# Designing a minibinder against a spore coat protein U domain

The target was a spore coat protein U domain-containing protein from Sphingomonas.

Target sequence: MRLSPARRGLIVAAGCAGLAGPAAAVTSQSFQVGATVVQGCVVATSGAGRWGSIDFGTVSGVAQGTMDADLLSGGAGGISIECTPGIAVSMSADAGDHAAGGVRRLATASGPGVPIPYQLFLDGGATAWTTQAVALPFAAGVSKRVVAVRGRATLVRPMAAGVYADTVRVTLSW

Starting binder sequence: GEEVSPRGEEYSIYLLNGRFVRIEAFYESSDGTEMELRVESVELLSENRIRVRFLLIDKKTGEKQEVEVDVPIKEPQ

Folding the sequences together gives this model.
């Protein structure tokens, strides 16, 4: 059963045909709708439009060294992407909300803490993912990929107590 | 995240049965009435046909009407 629209349909919809008729005498309206297959991509989100998150956990203010953590999306590792098979896709990320000198940083919303630098790595690679676009190809017949993302934070002593966070915006282009 | 589904009246892209489908809609009137168009739902009726439900909102008065349209899915040339 259709959901009933308001019963006085003021608009008669026609598929894709152009209006070639004469000008209406008093009042005329047209509502034209088309649907076309296109190339595209979609990314699984974990709510609120987030593709995933990297949680470095809790550390003491005197800890030093680096900390690694993997991106999870709804508890699953990596970003799940579905695209038109065989499409050539590039992926880029911004520097986040707290970058300085081209370095991404975790920061508190307010407070005395010095921001914590971090890097991102894709698919187990050793080269940091900066703001350059990277190729994300989909082979013929392949529509789905999972992209692993690892964060690495470099602890800077001493660290004031607080919650340090950042947000990175990622763009797919095709 | 990555977004192919525009939030406006002009374009919507949906993943339907393994294909990405762009829906375009245009409203015109002889008296200059302007409408905001919103897609409320998309239903796949068959392999190459969809049913789209629109909400049309008169920009001047805020009055709303619902329109339901069945359209074919076309492959690009």

All structures and outcomes described here were predicted by computation, and none was measured in the laboratory.

## 1. Binder positions 24, 37, 51 and 65

With p.Glu24Arg, p.Leu37Ile, p.Arg51Glu and p.Gln65Met, predicted affinity was about level with the starting design, which remained the current lead. Although the pose shifted, binder Arg24 kept the backbone hydrogen bond to target Gly34, and Ile37 still met target Phe31. Position 51 made no lasting contact. Binder Met65 settled against target Arg7 and Ile11, without net benefit.

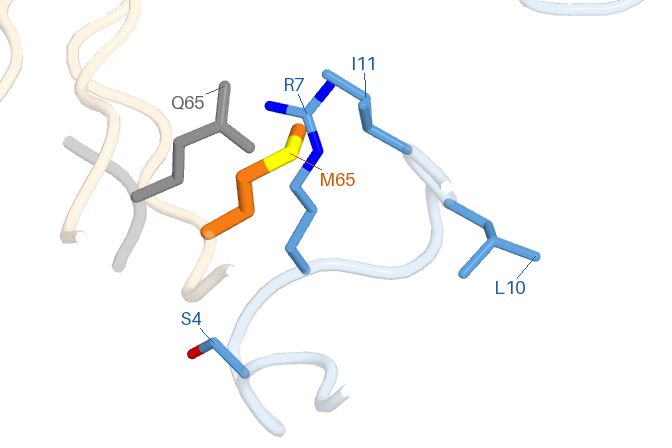
Binder p.Gln65Met near target Ser4, Arg7, Leu10 and Ile11, with the old side chain gray, the new one orange and target residues blue. Only one of the repeated predictions is pictured each time, with dashes for its possible hydrogen bonds; the text follows the consensus of the predictions, so the two can differ.

## 2. Binder positions 21, 22, 24 and 69

Combining p.Val21Gln, p.Arg22Phe, p.Glu24Met and p.Val69Phe made the modelled interface deteriorate sharply, leaving no reliable binding arrangement. Binder Arg22 and Glu24 had paired through their backbones with target Thr36 and Gly34. Val21 had touched target Ala35, and Val69 had touched target Ala13, Phe31 and Val33. Polar glutamine or bulky phenylalanine may have disrupted this hydrophobic packing, but no substitution was isolated.

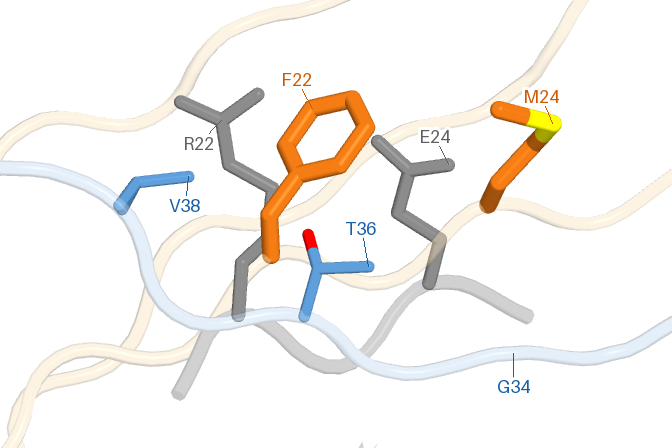
Binder p.Arg22Phe and p.Glu24Met beside target Gly34, Thr36 and Val38.

## 3. Binder positions 4, 15, 30 and 72

Predicted affinity fell with p.Val4Glu, p.Leu15Tyr, p.Ser30Met and p.Pro72Met. Binder Met30 kept the backbone pairing with target Ser28 but lacked serine's hydroxyl and its additional hydrogen bond. Positions 4, 15 and 72 made little or no contact. As the pose shifted, binder Ile50 and Leu56 also left target Ala35 and Phe31, which may have contributed.

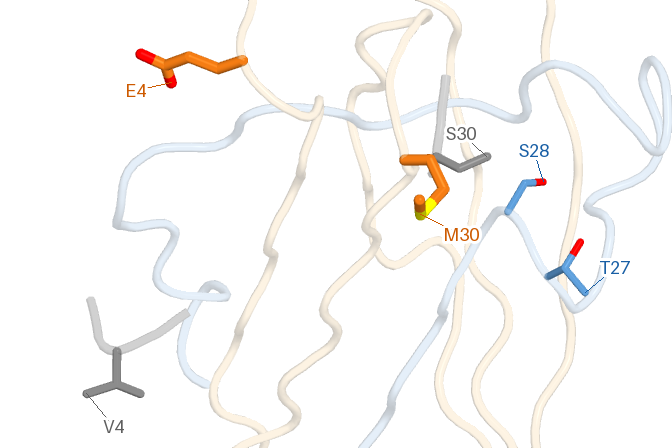
Binder p.Ser30Met and p.Val4Glu with target Thr27 and Ser28, the old binder superimposed on the new pose.

## 4. Binder positions 9, 10, 30 and 56

The design carrying p.Glu9Pro, p.Glu10Ser, p.Ser30Thr and p.Leu56Met had lower predicted affinity than the current lead. Binder Thr30 preserved the hydrogen bonds to target Ser28, Met56 still touched target Phe31, and loop positions 9 and 10 stayed unengaged. Binder Ala25 lost target Phe31 while Phe20 gained target Glu82, small changes that did not clearly explain the decline.

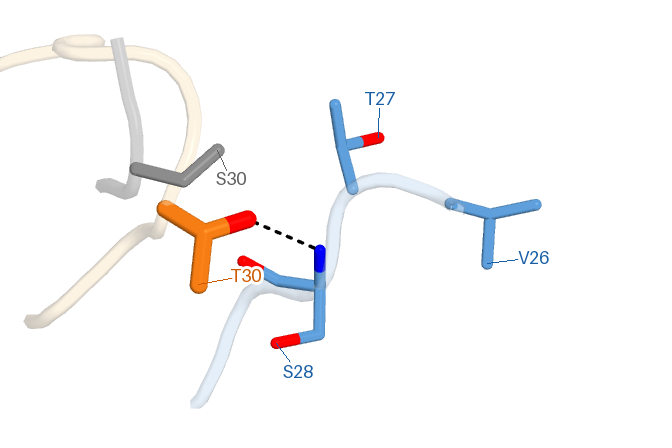
Binder p.Ser30Thr beside target Val26, Thr27 and Ser28.

## 5. Binder positions 13, 20, 26 and 65

After p.Ile13Val, p.Phe20Leu, p.Phe26Ile and p.Gln65Gly, the modelled interface deteriorated, and the binder could not be placed with confidence. Binder Phe20 had hydrogen-bonded to the backbone of target Val38 and covered Val38, Gly40, Cys41, Val42 and Cys83. Leucine perhaps covered this patch less well than the broad ring. However, binder Ile13 had also touched Val38, and Phe26 had paired with target Gln32, so the cause remained uncertain.

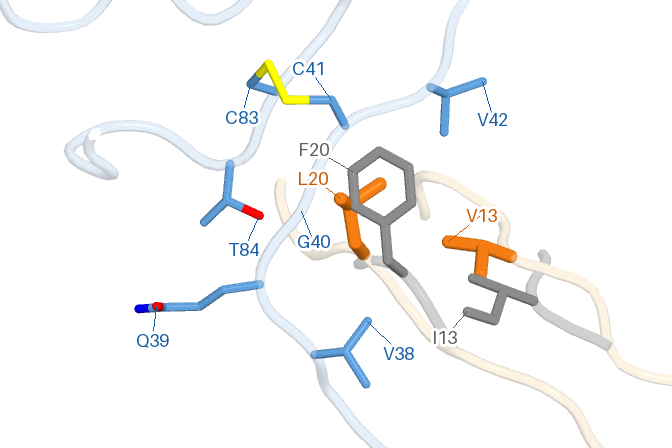
Binder p.Phe20Leu and p.Ile13Val with target Val38, Gln39, Gly40, Cys41, Val42, Cys83 and Thr84.

## 6. Binder position 15

On its own, p.Leu15Phe caused a steep fall in predicted affinity, with no dependable model of the complex. Binder Leu15, in the second strand, had only grazed target Val42 and Glu82, so its contacts did not explain the effect. Since Tyr15 had also accompanied a decline, an aromatic ring may have been too bulky here.

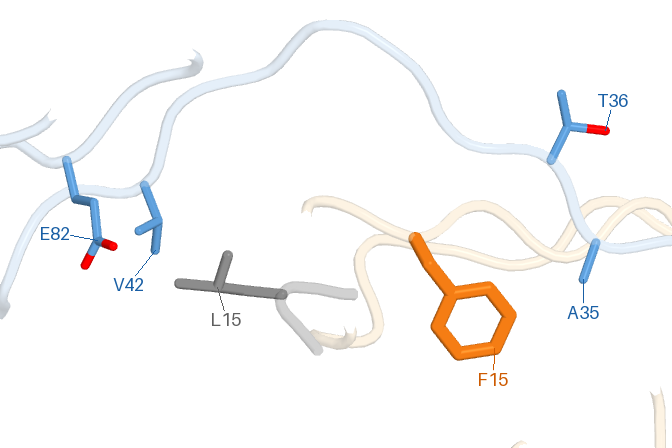
Binder p.Leu15Phe with target Ala35, Thr36, Val42 and Glu82, the variant superimposed on the earlier pose.

## 7. Binder positions 28, 65, 68 and 72

Together, p.Glu28Asn, p.Gln65Trp, p.Glu68Tyr and p.Pro72Phe left the modelled interface about as good as the current lead's. Binder Asn28 retained the backbone hydrogen bond to target Ser30, which needed no particular side chain. The new aromatics on the binder's sixth strand scarcely reached the target, so their hydrophobic surface apparently went unused.

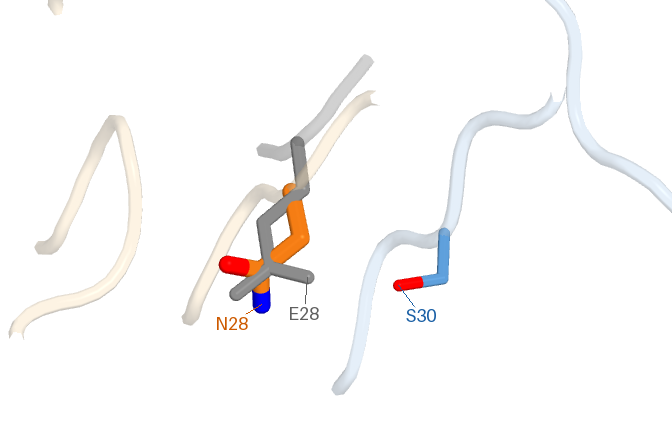
Binder p.Glu28Asn beside target Ser30.

## 8. Binder positions 2, 20, 21 and 75

Predicted affinity dropped heavily with p.Glu2Met, p.Phe20Glu, p.Val21Leu and p.Glu75Arg, and no convincing pose emerged. A carboxylate at binder position 20 was probably a poor match for the largely nonpolar patch around target Val38 and Val42. Binder Val21 and Glu75 had touched target Ala35 and Val37, respectively, so their replacement could also have mattered.

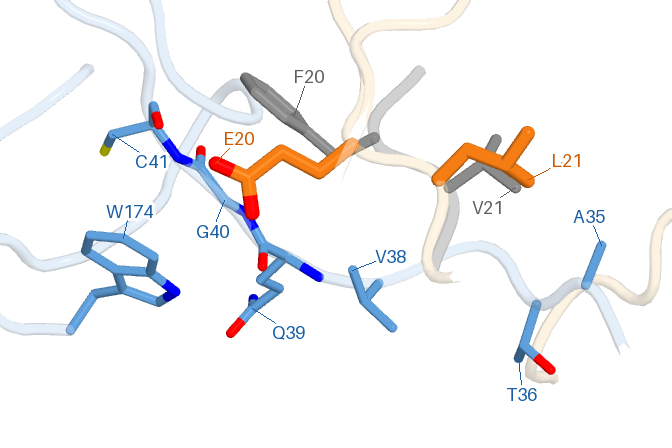
Binder p.Phe20Glu and p.Val21Leu with target Ala35, Thr36, Val38 to Cys41 and Trp174, the variant superimposed on the earlier pose.

## 9. Binder positions 5, 6, 13 and 65

With p.Ser5Glu, p.Pro6Leu, p.Ile13Leu and p.Gln65Glu, predicted affinity rose, and this design became the current lead. The pose shifted and the binder's first strand engaged the target. Binder Glu5 formed a salt bridge with target Arg50 and backbone hydrogen bonds with Asp166 and Val168. Binder Leu6 paired with target Trp51 and Gly52, its side chain nestling among Leu71, Val149, Val168 and Val170. Neither position had made lasting contact before.

Proline lacks a backbone amide hydrogen, so its removal plausibly allowed the pairing, although no substitution was tested alone. Binder Leu13 kept the contact with target Val38, and Glu65 stayed off the interface.

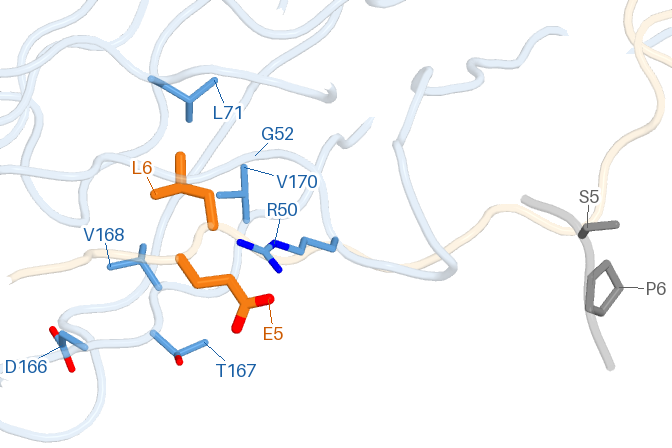
Binder p.Pro6Leu and p.Ser5Glu with target Arg50, Gly52, Leu71, Asp166, Thr167, Val168 and Val170, the old binder superimposed on the new pose.

## 10. Binder positions 2, 6, 25 and 34

The modelled interface deteriorated under p.Glu2Asp, p.Leu6Asn, p.Ala25Leu and p.Glu34Asn. In a shifted pose, binder position 2 lost target Phe56 and Leu106, position 6 lost all steady contact, and Glu3 separated from target Tyr164 and Asp166. Polar asparagine was probably ill suited to the hydrophobic site leucine had filled. Binder position 25 also moved from target Phe31 to Val33, while position 34 remained unengaged.

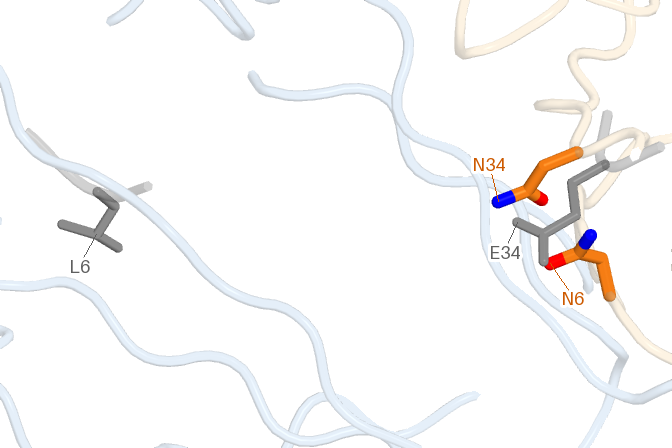
Binder p.Leu6Asn and p.Glu34Asn, the old binder superimposed on the new pose, with no target residue near enough to draw.

## 11. Binder position 2

The single substitution p.Glu2Leu raised predicted affinity and was carried forward in the current lead. Binder Glu2 had paired with target Phe56 and lain against Phe56 and Leu106. Leucine kept these contacts, reached target Ile116 and added a backbone hydrogen bond to target Gly57. Replacing a charge with a hydrocarbon side chain likely suited these nonpolar neighbours.

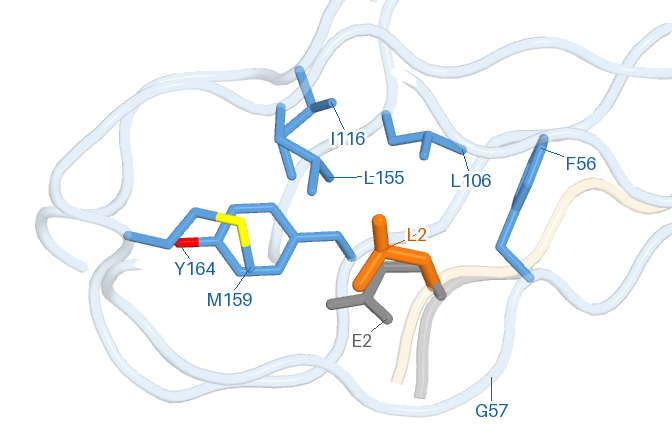
Binder p.Glu2Leu among target Phe56, Gly57, Leu106, Ile116, Leu155, Met159 and Tyr164.

## 12. Binder positions 6, 13, 28 and 56

A large fall in predicted affinity followed p.Leu6Ser, p.Leu13Met, p.Glu28Arg and p.Leu56Ala. Binder Ser6 bonded to target Gly49 and touched Trp51, abandoning leucine's hydrophobic site. The first strand slid, with binder Leu2 leaving target Phe56 and Gly57 for Val168. Positions 13, 28 and 56 retained their contacts, which suggested, without proving, that losing Leu6 had loosened the strand.

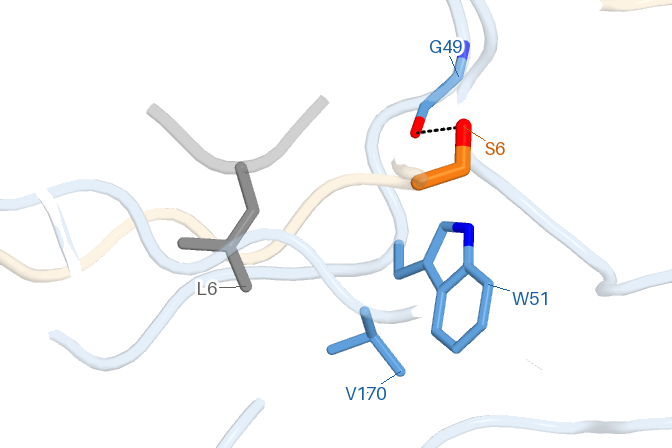
Binder p.Leu6Ser with target Gly49, Trp51 and Val170, the old binder superimposed on the new pose.

## 13. Binder position 1

Introducing p.Gly1Ile alone made the modelled interface deteriorate markedly. Binder Gly1 had formed a backbone hydrogen bond with target Tyr164, whereas isoleucine merely brushed target Asp55, Gly57, Val163 and Tyr164. Binder Glu10 also lost its contacts with target Ala48 and Gly49. The branched side chain may have prevented the terminus from seating closely.

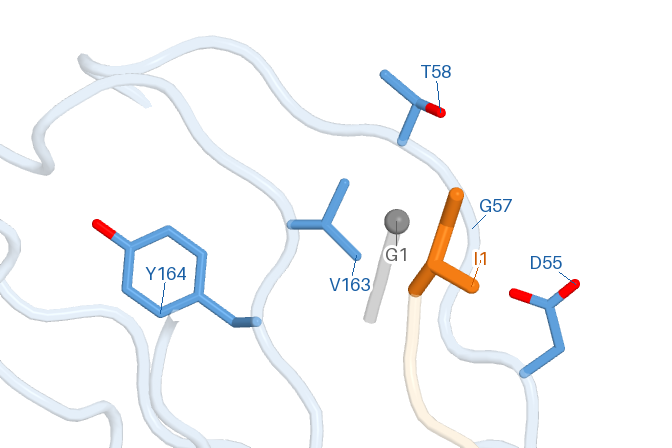
Binder p.Gly1Ile near target Asp55, Gly57, Thr58, Val163 and Tyr164.

## 14. Binder positions 2, 4, 6 and 11

Predicted affinity fell far below the current lead's with p.Leu2Pro, p.Val4Arg, p.Leu6Ser and p.Tyr11Arg. The pose changed, and all these positions disengaged. Besides the leucine contacts, the binder lost those of Val4 with target Ile54, Leu106 and Tyr118, and of Tyr11 with target Leu172 and Trp174. Proline and polar side chains probably could not sustain a strand held by backbone pairing and hydrophobic burial.

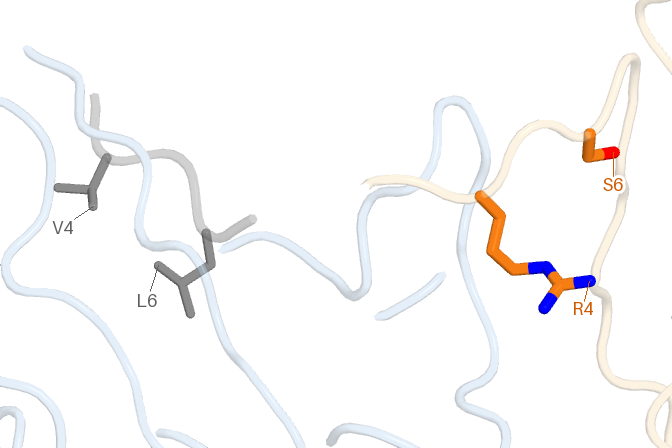
Binder p.Leu6Ser and p.Val4Arg, the old binder superimposed on the new pose, with no target residue within drawing range.

## 15. Binder positions 2, 28, 56 and 72

The set p.Leu2Phe, p.Glu28Gln, p.Leu56Ala and p.Pro72Ser left predicted affinity essentially unchanged, so the current lead stood. Binder Phe2 preserved the backbone pairing and, though no longer touching target Ile116, reached Val59, Met67, Met159 and Tyr164. The site evidently had room for a ring. Binder Gln28 and Ala56 kept target Ser30 and Phe31, respectively, and Ser72 remained peripheral.

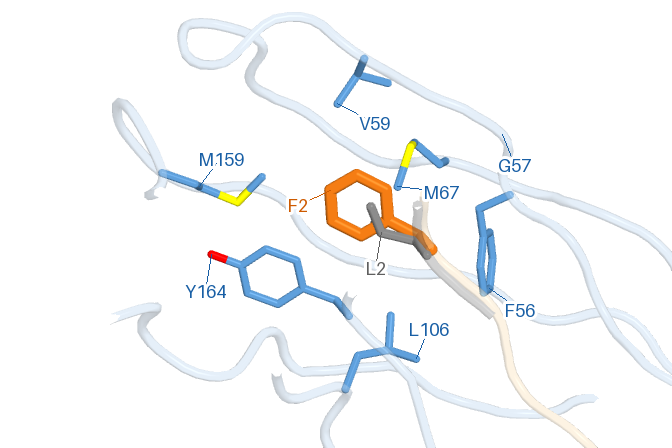
Binder p.Leu2Phe among target Phe56, Gly57, Val59, Met67, Leu106, Met159 and Tyr164.

## 16. Binder position 5

The modelled interface held steady with p.Glu5Asp, which was not adopted. The shorter binder side chain gave up packing against target Arg50 but kept the salt bridge, and the backbone still bonded to target Asp166 and Val168. Either acidic residue appeared adequate.

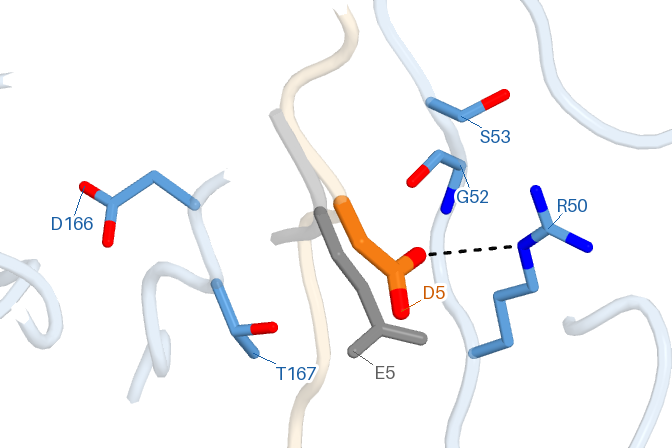
Binder p.Glu5Asp near target Arg50, Gly52, Ser53, Asp166 and Thr167.

## 17. Binder position 7

With p.Arg7Pro, predicted affinity fell sharply. Despite lying near the like-charged target Arg50, binder Arg7 had hydrogen-bonded to target Ala48 and paired with the backbone of Val168 and Val170. Proline only rested against target Arg169, and the strand slipped, pulling binder Leu2 from target Phe56 and Gly57. Proline's missing amide hydrogen and constrained backbone probably outweighed any relief of charge repulsion.

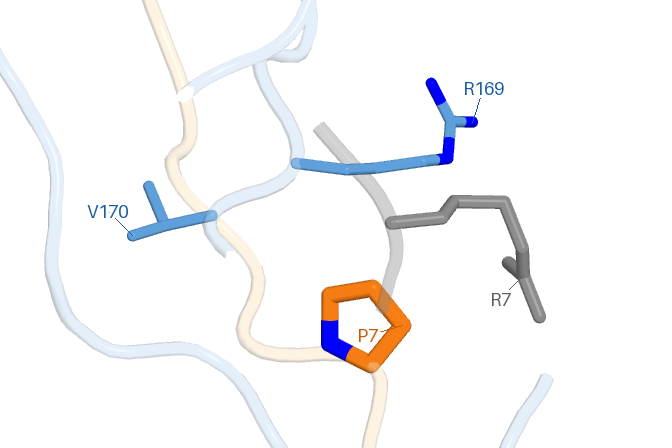
Binder p.Arg7Pro with target Arg169 and Val170, the old binder superimposed on the new pose.

## 18. Binder position 76

Predicted affinity hardly moved with p.Pro76Leu, and the current lead was kept. This residue in the binder's terminal loop exchanged contact with target Val37 for contact with Thr36, apparently an even trade.

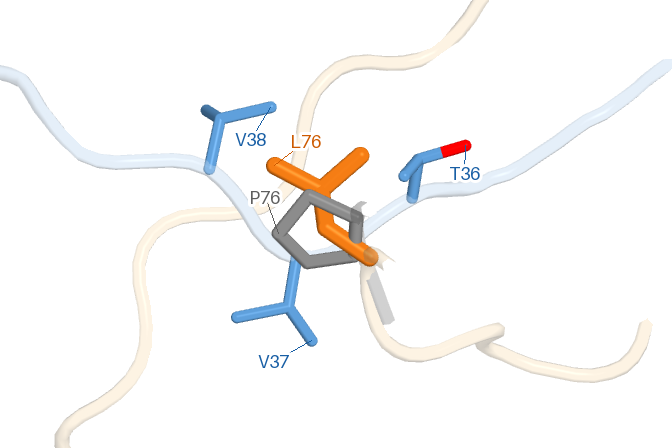
Binder p.Pro76Leu beside target Thr36, Val37 and Val38.

## What the predictions favor

Design 11 was the best overall, carrying p.Glu2Leu, p.Ser5Glu, p.Pro6Leu, p.Ile13Leu and p.Gln65Glu. Its interface was modelled confidently, and its predicted affinity was far above the starting design's.

Final binder sequence: GLEVELRGEEYSLYLLNGRFVRIEAFYESSDGTEMELRVESVELLSENRIRVRFLLIDKKTGEKEEVEVDVPIKEPQ

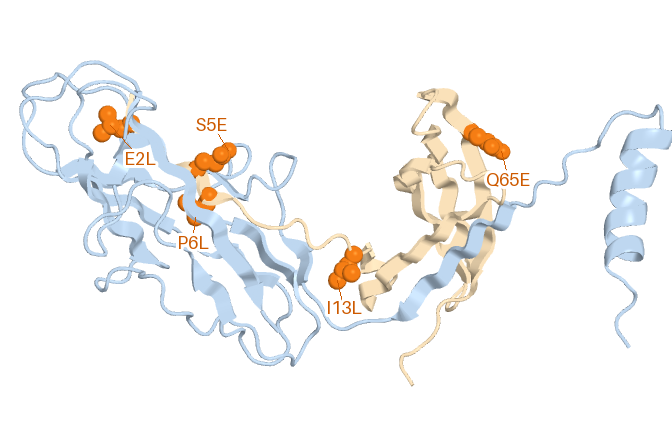
The final complex, with the target pale blue, the binder pale orange and side chains differing from the start as orange spheres.

The predictions favor a binder that pairs with this target along two stretches. In the first, binder residues 1 to 7 run between target Trp51 to Gly57 and Tyr164 to Val170. They favor glycine at 1, leucine or phenylalanine at 2, and leucine at 6, with Val4 also facing hydrophobic residues. Glutamate or aspartate at 5 complements target Arg50.

In the second, binder residues 20 to 30 pair with target Ser28 to Val38. The favored designs kept Phe20 over the patch around target Val42, Val21 against target Ala35, and nonpolar side chains around target Phe31 and Val33. Binder positions 28, 65 and 72 tolerated varied side chains.

The predictions argue against isoleucine at binder position 1, proline at 7 and aromatic rings at 15. Less certainly, because these substitutions came in groups, they also disfavor polar residues at 6, proline or charge in the hydrophobic sites at 2 and 4, and replacing Phe20.